User: The target is a DUF952 domain-containing protein from Chlorarachniophyceae.

Target sequence: MAQKQEIIYHMLEKKEWAACEGKEYYPKTYKQDGFTHATGEAKFLIKIANMFYKESKEEWVCIAIDTNKLKAEVKWEAPAPVGNKKGDESEPKVLFPHIYGPILHAEVVKVYPIVRCDKGEFLSIEGL

Starting nanobody: EVQLVESGGGLVQAGGSLRLSCVASGIRVAYRILAWYRQPPGNERDWVATILSRRTGYADSVKGRFTVSRDNAKNTLYLQMNSLEPEDTATYYCWDLTGDIWGQGTLVTVSS

This is the structural model for those sequences.
Amino acid sequence: MAQKQEIIYHMLEKKEWAACEGKEYYPKTYKQDGFTHATGEAKFLIKIANMFYKESKEEWVCIAIDTNKLKAEVKWEAPAPVGNKKGDESEPKVLFPHIYGPILHAEVVKVYPIVRCDKGEFLSIEGL
Amino acid sequence: EVQLVESGGGLVQAGGSLRLSCVASGIRVAYRILAWYRQPPGNERDWVATILSRRTGYADSVKGRFTVSRDNAKNTLYLQMNSLEPEDTATYYCWDLTGDIWGQGTLVTVSS
């Protein structure tokens, strides 16, 4: 078993993705976190967006990243940075893909629009 | 087995404060995405606050009044509720988004 999922998902502002064409993309949180947050299950994105990103007035997109094309290392880890500590092996674990390095346009196989209502609530990822 | 147990609810006067606790077993709160939700009487559950790593997020209705935090040594999630209003009356639930596990809830009643 090489990887848990071949396609992983990340969301960002549409203009942010457009601005990094031909360049390395790092999300704004990368400096603080040390990696890019992604998920194997796109359903988590809408919940996270409504918790953290509703103040944004921007259009957002979900990018589908082919882990076989991605040059940056992907580690499947607990959602929070753990430093020198590791989770208890007996504990039920839900692991998320963390991307250690940039994302390039060529590594993304599809870009999905994200639907928002007039009040800014994130509703769905169109096509997923 | 994973369990989340809320406590600290009760009756409080408007303008008052309460601190809710959510004690976890079977998981470590340090490694989870954890949230508080509330269900006002006769209504659906509404998101209140989330903690993820060092980030916190709050519903607009509680920003500046509520603070979510955790104590990794006690394996406990907290919700400090200040300047309570009658509209804050609800059953408050702790939720492990990572494992999709809910607690039983603790009732908060804010009287005018």

Every structure and outcome here reflects how a prediction model sees the interface, and none is a laboratory measurement.

Numbering each chain sequentially, what happens if the binder changes arginine 28 to glutamine and tyrosine 31 to proline?

Advisor: In CDR1, Arg28 lies against target Asp88 and Tyr31 against target Val82. The variant scores below the starting design, which remains the reference. It has no reliable predicted placement. Losing a charge or constraining the loop with proline could be responsible.

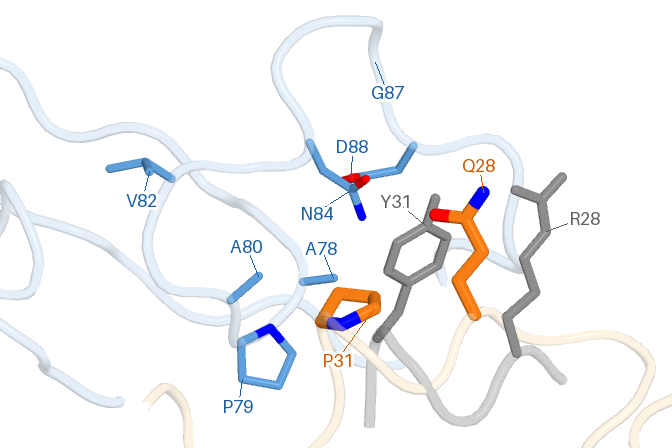
Arginine 28 to glutamine and tyrosine 31 to proline, with old side chains gray, new ones orange, and target residues including Val82 and Asp88 blue. Only one of the repeated predictions is pictured each time, with dashes for its possible hydrogen bonds; the text goes by what most predictions agree on, which may be fewer bonds.

User: What about leucine 97 to tryptophan?

Advisor: This CDR3 leucine nestles against the target's helical residues Phe44, Lys47 and Met51. Tryptophan comes out behind in the prediction. The model cannot place the variant with confidence, perhaps because the large indole ring does not fit where leucine does.

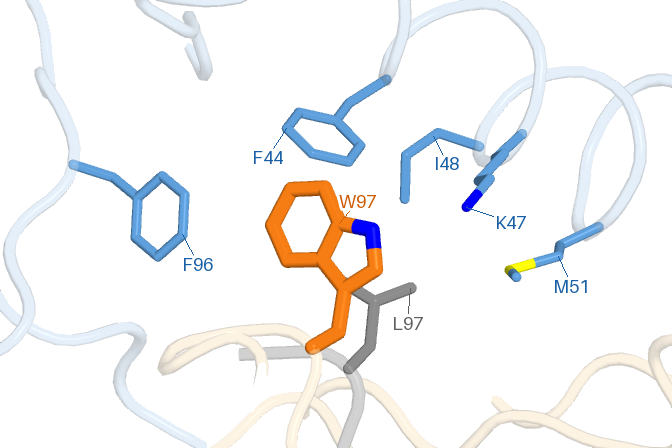
Leucine 97 to tryptophan, with target Phe44, Lys47 and Met51.

User: And alanine 30 to glycine with tyrosine 31 to asparagine?

Advisor: Ala30 in CDR1 grazes target Ala80, while Tyr31 rests on target Val82. This pair scores above the reference and replaces it. Gly30 brushes target Ala80 and Val82, and Asn31 meets target Ala78 and hydrogen bonds to Glu91. Binder Arg54 gains a hydrogen bond to the target's Gln32 backbone, although binder Arg28 now approaches the similarly charged target Lys85. The new hydrogen bonds may explain the gain, but neither substitution can take sole credit.

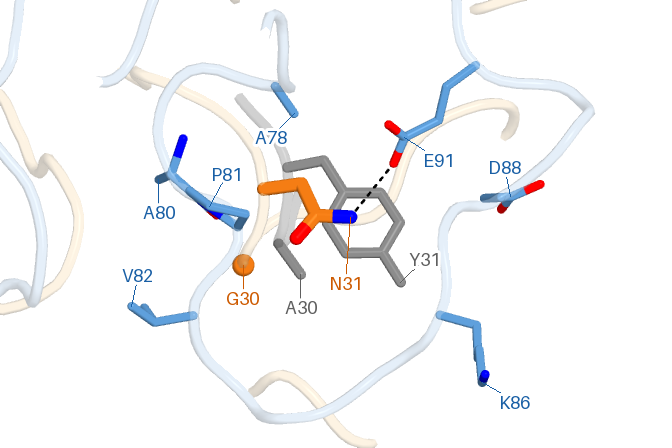
Alanine 30 to glycine and tyrosine 31 to asparagine, with target Ala78, Ala80, Val82 and Glu91.

User: How do asparagine 31 to glutamate and threonine 56 to proline fare?

Advisor: Asn31 contacts target Ala78 and Glu91, and Thr56 in CDR2 just reaches target Phe52. The variant falls far behind in the prediction, with no dependable binding arrangement. Glutamate could repel target Glu91, and proline could distort CDR2.

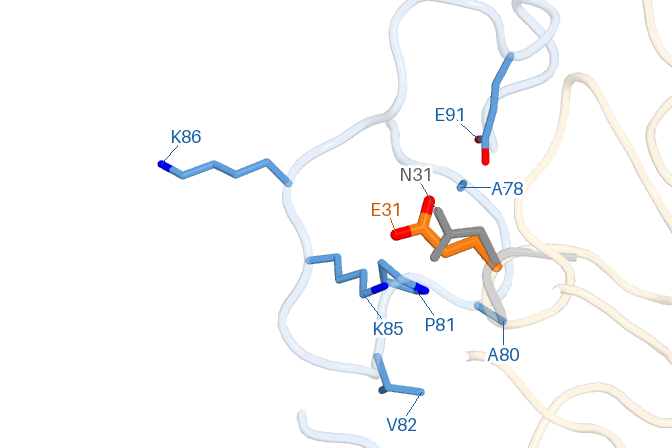
Asparagine 31 to glutamate, overlaid on the reference pose with target Ala78 and Glu91.

User: What comes of arginine 28 to lysine and tyrosine 58 to arginine?

Advisor: Arg28 forms a salt bridge with target Asp88, sits near Lys85, and hydrogen bonds through its backbone to Glu91. Tyr58 in CDR2 skims target Met51. Together the substitutions score far below the reference, and the placement is uncertain. Lysine keeps the charge but lacks arginine's broad guanidinium group, which may matter, as may the loss of the aromatic ring at 58.

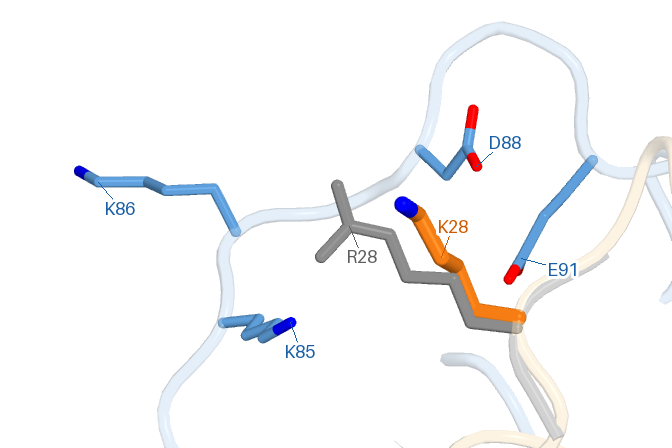
Arginine 28 to lysine, overlaid on the reference pose with target Lys85, Asp88 and Glu91.

User: What about arginine 28 to tryptophan with glycine 57 to tryptophan?

Advisor: Arg28 pairs with target Asp88, and Gly57 in CDR2 lightly contacts target Met51 and Phe52. The prediction puts this variant behind, without settling on a position for it. Losing the salt bridge or crowding the space beside glycine could each contribute.

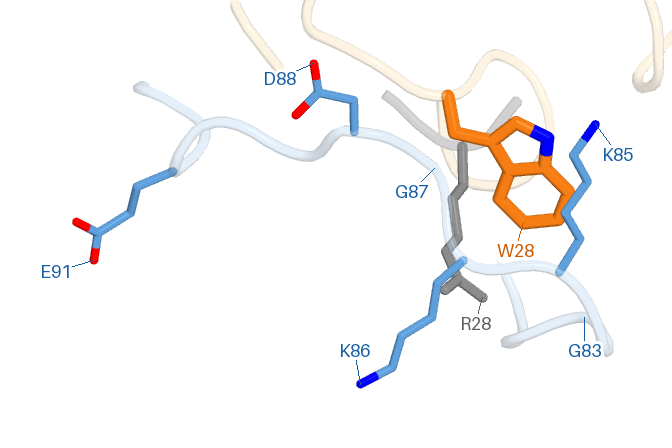
Arginine 28 to tryptophan, with target Lys85, Asp88 and Glu91.

User: And glycine 30 to threonine with glycine 57 to aspartate?

Advisor: Both glycines make glancing contacts, Gly30 with target Ala80 and Val82, and Gly57 with target Met51 and Phe52. The variant scores far below the reference and yields no trustworthy complex. The loops may need small residues here, and aspartate would bring a charge beside nonpolar side chains.

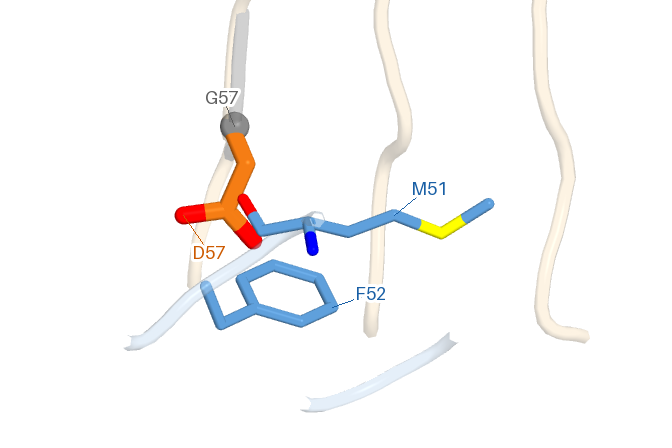
Glycine 57 to aspartate, overlaid on the reference pose with target Met51 and Phe52.

User: What does threonine 98 to proline do?

Advisor: Thr98 in CDR3 sits against target Pro79 and Val94. Proline comes out far behind in the prediction, leaving the binder's position unresolved. Its ring restricts the backbone and removes an amide hydrogen, which may disrupt the loop's shape.

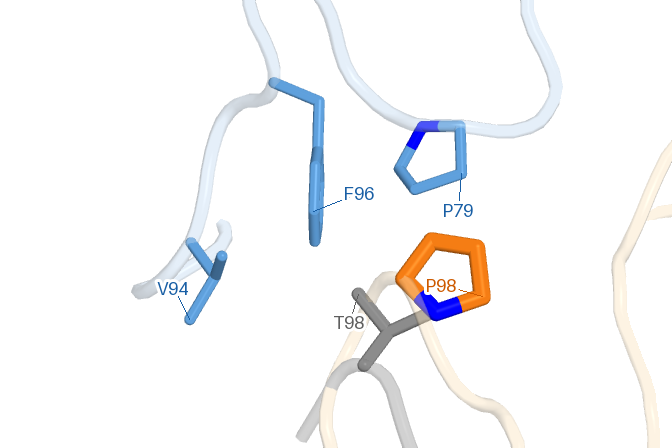
Threonine 98 to proline, with target Pro79, Val94 and Phe96.

User: How about glycine 30 to alanine with threonine 98 to valine?

Advisor: Gly30 brushes target Ala80 and Val82, and Thr98 meets target Pro79 and Val94. This variant scores about level with the reference and is not kept. Ala30 grazes target Ala80 and Asn84, Val98 lies against target Val94 and Phe96, and binder Arg28 is no longer close to target Lys85. Valine resembles threonine in shape, so the hydroxyl appears dispensable. Tolerance of alanine also suggests that Asn31 matters more than Gly30 in their shared gain.

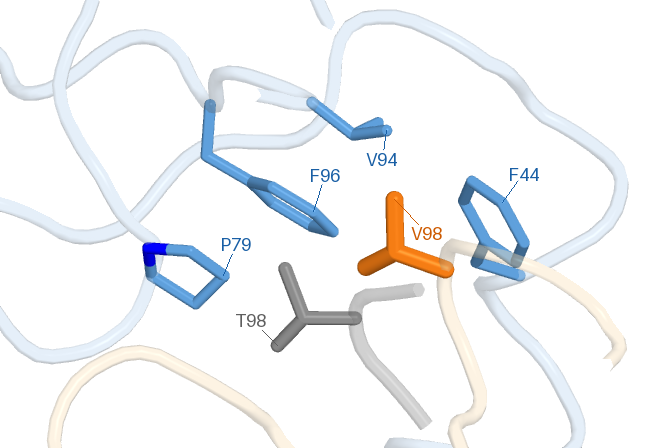
Threonine 98 to valine, with target Pro79, Val94 and Phe96.

User: What happens with leucine 52 to glutamine and serine 53 to alanine?

Advisor: In CDR2, Leu52 rests on target Phe52, and Ser53 just reaches target Ala80. The pair comes out ahead in the prediction and becomes the reference. The binder shifts, with Gln52 against target His37 and Phe52, and Ala53 skimming target Phe35 and His37. Binder Asn31 gains contact with target Glu77, and binder Arg55 with target His37. Meanwhile binder Ile33 leaves target Pro79, and binder Arg28 moves away from target Lys85. Closer packing around the histidine may be what helps.

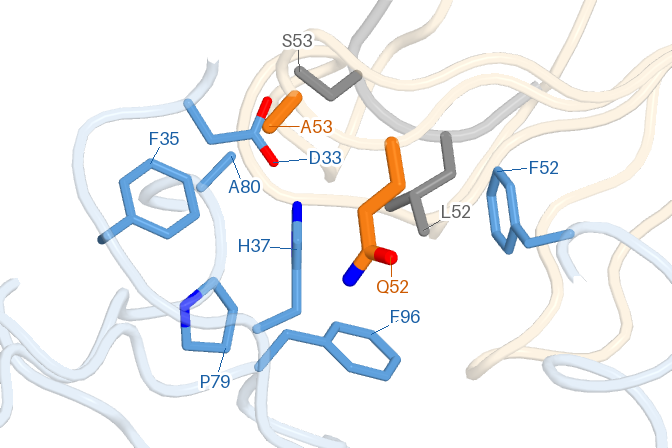
Leucine 52 to glutamine and serine 53 to alanine, with target Phe35, His37 and Phe52.

User: And glycine 26 to threonine?

Advisor: Gly26 in CDR1 has no consistent contact with the target. Threonine scores above the reference and is carried forward. It finds no regular partner either, but binder Asn31 now meets target His98 and hydrogen bonds to the target's Phe96 backbone, while binder Gln52 loses target Phe52. The effect seems indirect, possibly through a less flexible CDR1.

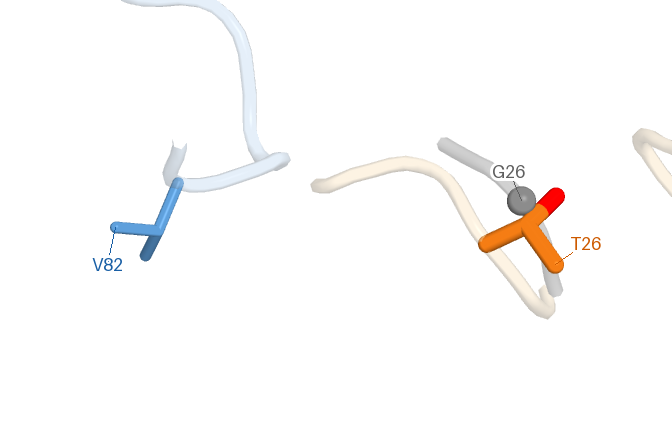
Glycine 26 to threonine, with target Val82.

User: What about threonine 50 to asparagine and threonine 98 to asparagine?

Advisor: Thr50 in CDR2 contacts target Met51 and Phe52, while Thr98 now lies against target Phe44, Val94 and Phe96. The variant scores far below the reference and docks differently. Asn50 retains only target Met51. Asn98 meets target Pro79 and hydrogen bonds to the target backbone at Asp88 and, through its own backbone, Val94. Those bonds apparently fail to make up for the lost packing against aromatic rings.

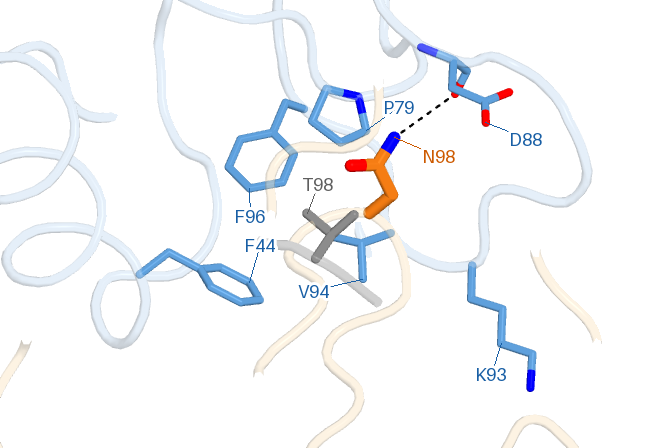
Threonine 98 to asparagine, with target Phe44, Pro79, Asp88, Val94 and Phe96.

User: How does glycine 99 to leucine fare?

Advisor: Gly99 in CDR3 lacks a persistent target contact. Leucine comes out ahead in the prediction, giving a new reference. It makes no lasting contact either, so the contacts do not explain the gain.

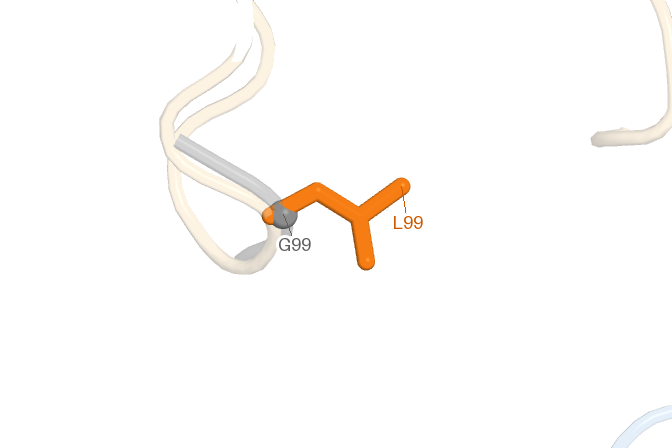
Glycine 99 to leucine, with the previous binder overlaid on the new pose and no target residue near enough to draw.

User: And arginine 32 to methionine with glycine 57 to aspartate?

Advisor: Arg32 in CDR1 grazes target Glu91, and Gly57 brushes target Met51 and Phe52. The prediction leaves this pair far behind, with no convincing placement. Both variants carrying Asp57 fare poorly, suggesting that it suits this nonpolar patch badly, though neither tests it alone.

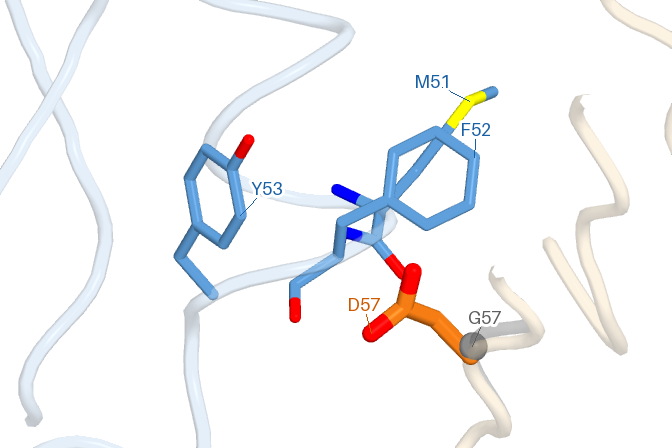
Glycine 57 to aspartate, overlaid on the reference pose with target Met51, Phe52 and Tyr53.

User: What does arginine 28 to phenylalanine do?

Advisor: In the current reference, Arg28 lies along target Ala80 and Val82. Phenylalanine scores far below it. The ring finds no stable partner, and the binder shifts. Its Ser25 forms a backbone hydrogen bond with target Val82, and its Thr26 meets target Pro79 and Ala80. However, binder Asn31 loses a hydrogen bond to target His98, and binder Leu97 and Thr98 lose target Ile48 and Phe44, respectively. Arginine may therefore help keep both loops aligned.

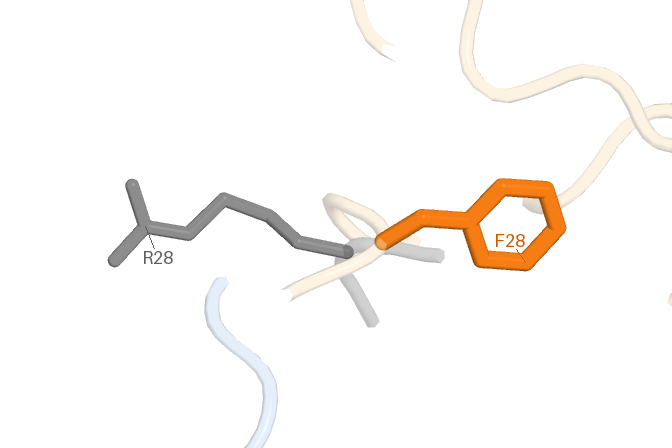
Arginine 28 to phenylalanine, with the previous binder overlaid on the new pose and no target residue near enough to draw.

User: What about arginine 55 to proline and tyrosine 58 to phenylalanine?

Advisor: Arg55 in CDR2 rests against target His37 and Phe52 and hydrogen bonds to target Tyr53. Binder Tyr58 only skims target Met51. This variant comes out far behind in the prediction and cannot be placed reliably. Proline is the likelier cause, since it cannot reproduce arginine's reach or hydrogen bonding, but the two effects are not separated.

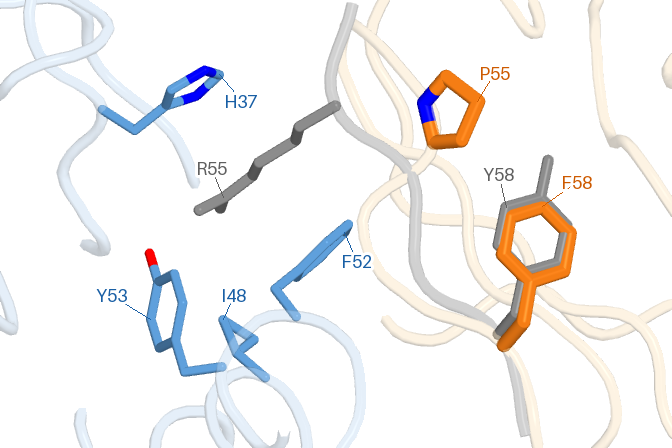
Arginine 55 to proline and tyrosine 58 to phenylalanine, overlaid on the reference pose with target His37, Phe52 and Tyr53.

User: And alanine 53 to arginine?

Advisor: Ala53 in CDR2 lightly contacts target His37. Arginine scores about the same, so alanine stays. Arg53 lies against target Phe35 and His37 and forms a salt bridge with target Glu77. The cost of ordering and desolvating a long, charged side chain may offset those contacts.

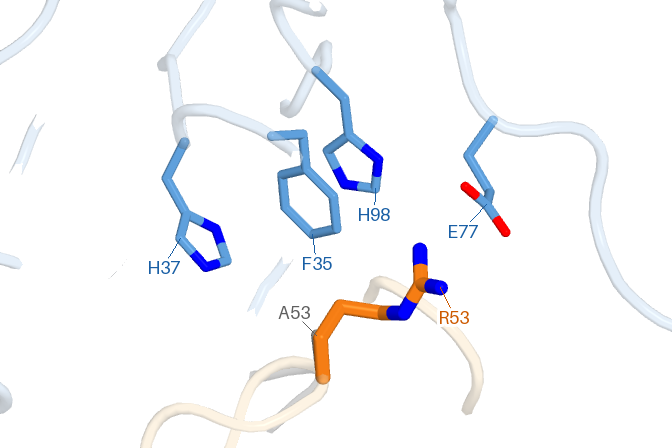
Alanine 53 to arginine, with target Phe35, His37 and Glu77.

User: Which design is best overall, and what does this target want from a binder?

Advisor: The best combines glycine 26 to threonine, alanine 30 to glycine, tyrosine 31 to asparagine, leucine 52 to glutamine, serine 53 to alanine and glycine 99 to leucine. It scores far above the start, with a confidently predicted interface.

Its sequence: EVQLVESGGGLVQAGGSLRLSCVASTIRVGNRILAWYRQPPGNERDWVATIQARRTGYADSVKGRFTVSRDNAKNTLYLQMNSLEPEDTATYYCWDLTLDIWGQGTLVTVSS

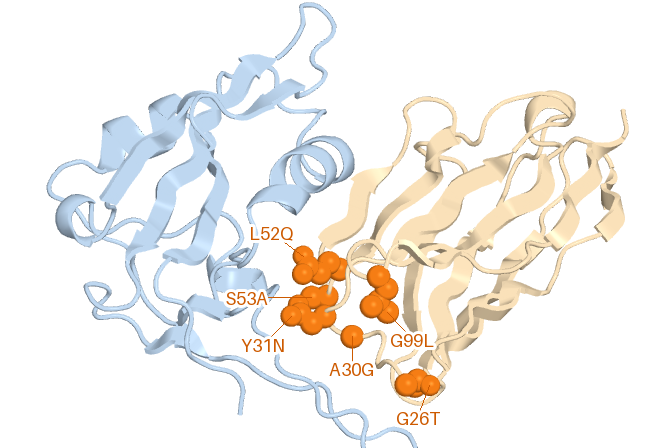
The whole final complex, with the target pale blue, the binder pale orange and side chains that differ from the start as orange spheres.

The predictions favor largely nonpolar packing over the target's helical Phe44, Lys47, Ile48, Met51 and Phe52, extending to Leu95 and Phe96. The binder supplies this through Ile33, Tyr37, Trp47, Thr50, Trp95, Leu97 and Thr98. Leucine is preferred to tryptophan at 97, and a compact, branched threonine or valine suits 98.

Around that patch, the favored design has well-placed polar groups. Its Asn31 hydrogen bonds to target His98 and the Phe96 backbone, its Arg54 to the target's Gln32 backbone, and its Arg55 to target Tyr53, while its Lys63 pairs with target Glu55. The predictions also favor keeping binder Arg28, along with Thr26 and Leu99, which lack consistent target contacts.

They disfavor phenylalanine at binder position 28 and proline at 98. Paired substitutions argue more tentatively against proline at 31, 55 or 56, acidic residues at 31 or 57, tryptophan at 57, and asparagines at 50 and 98.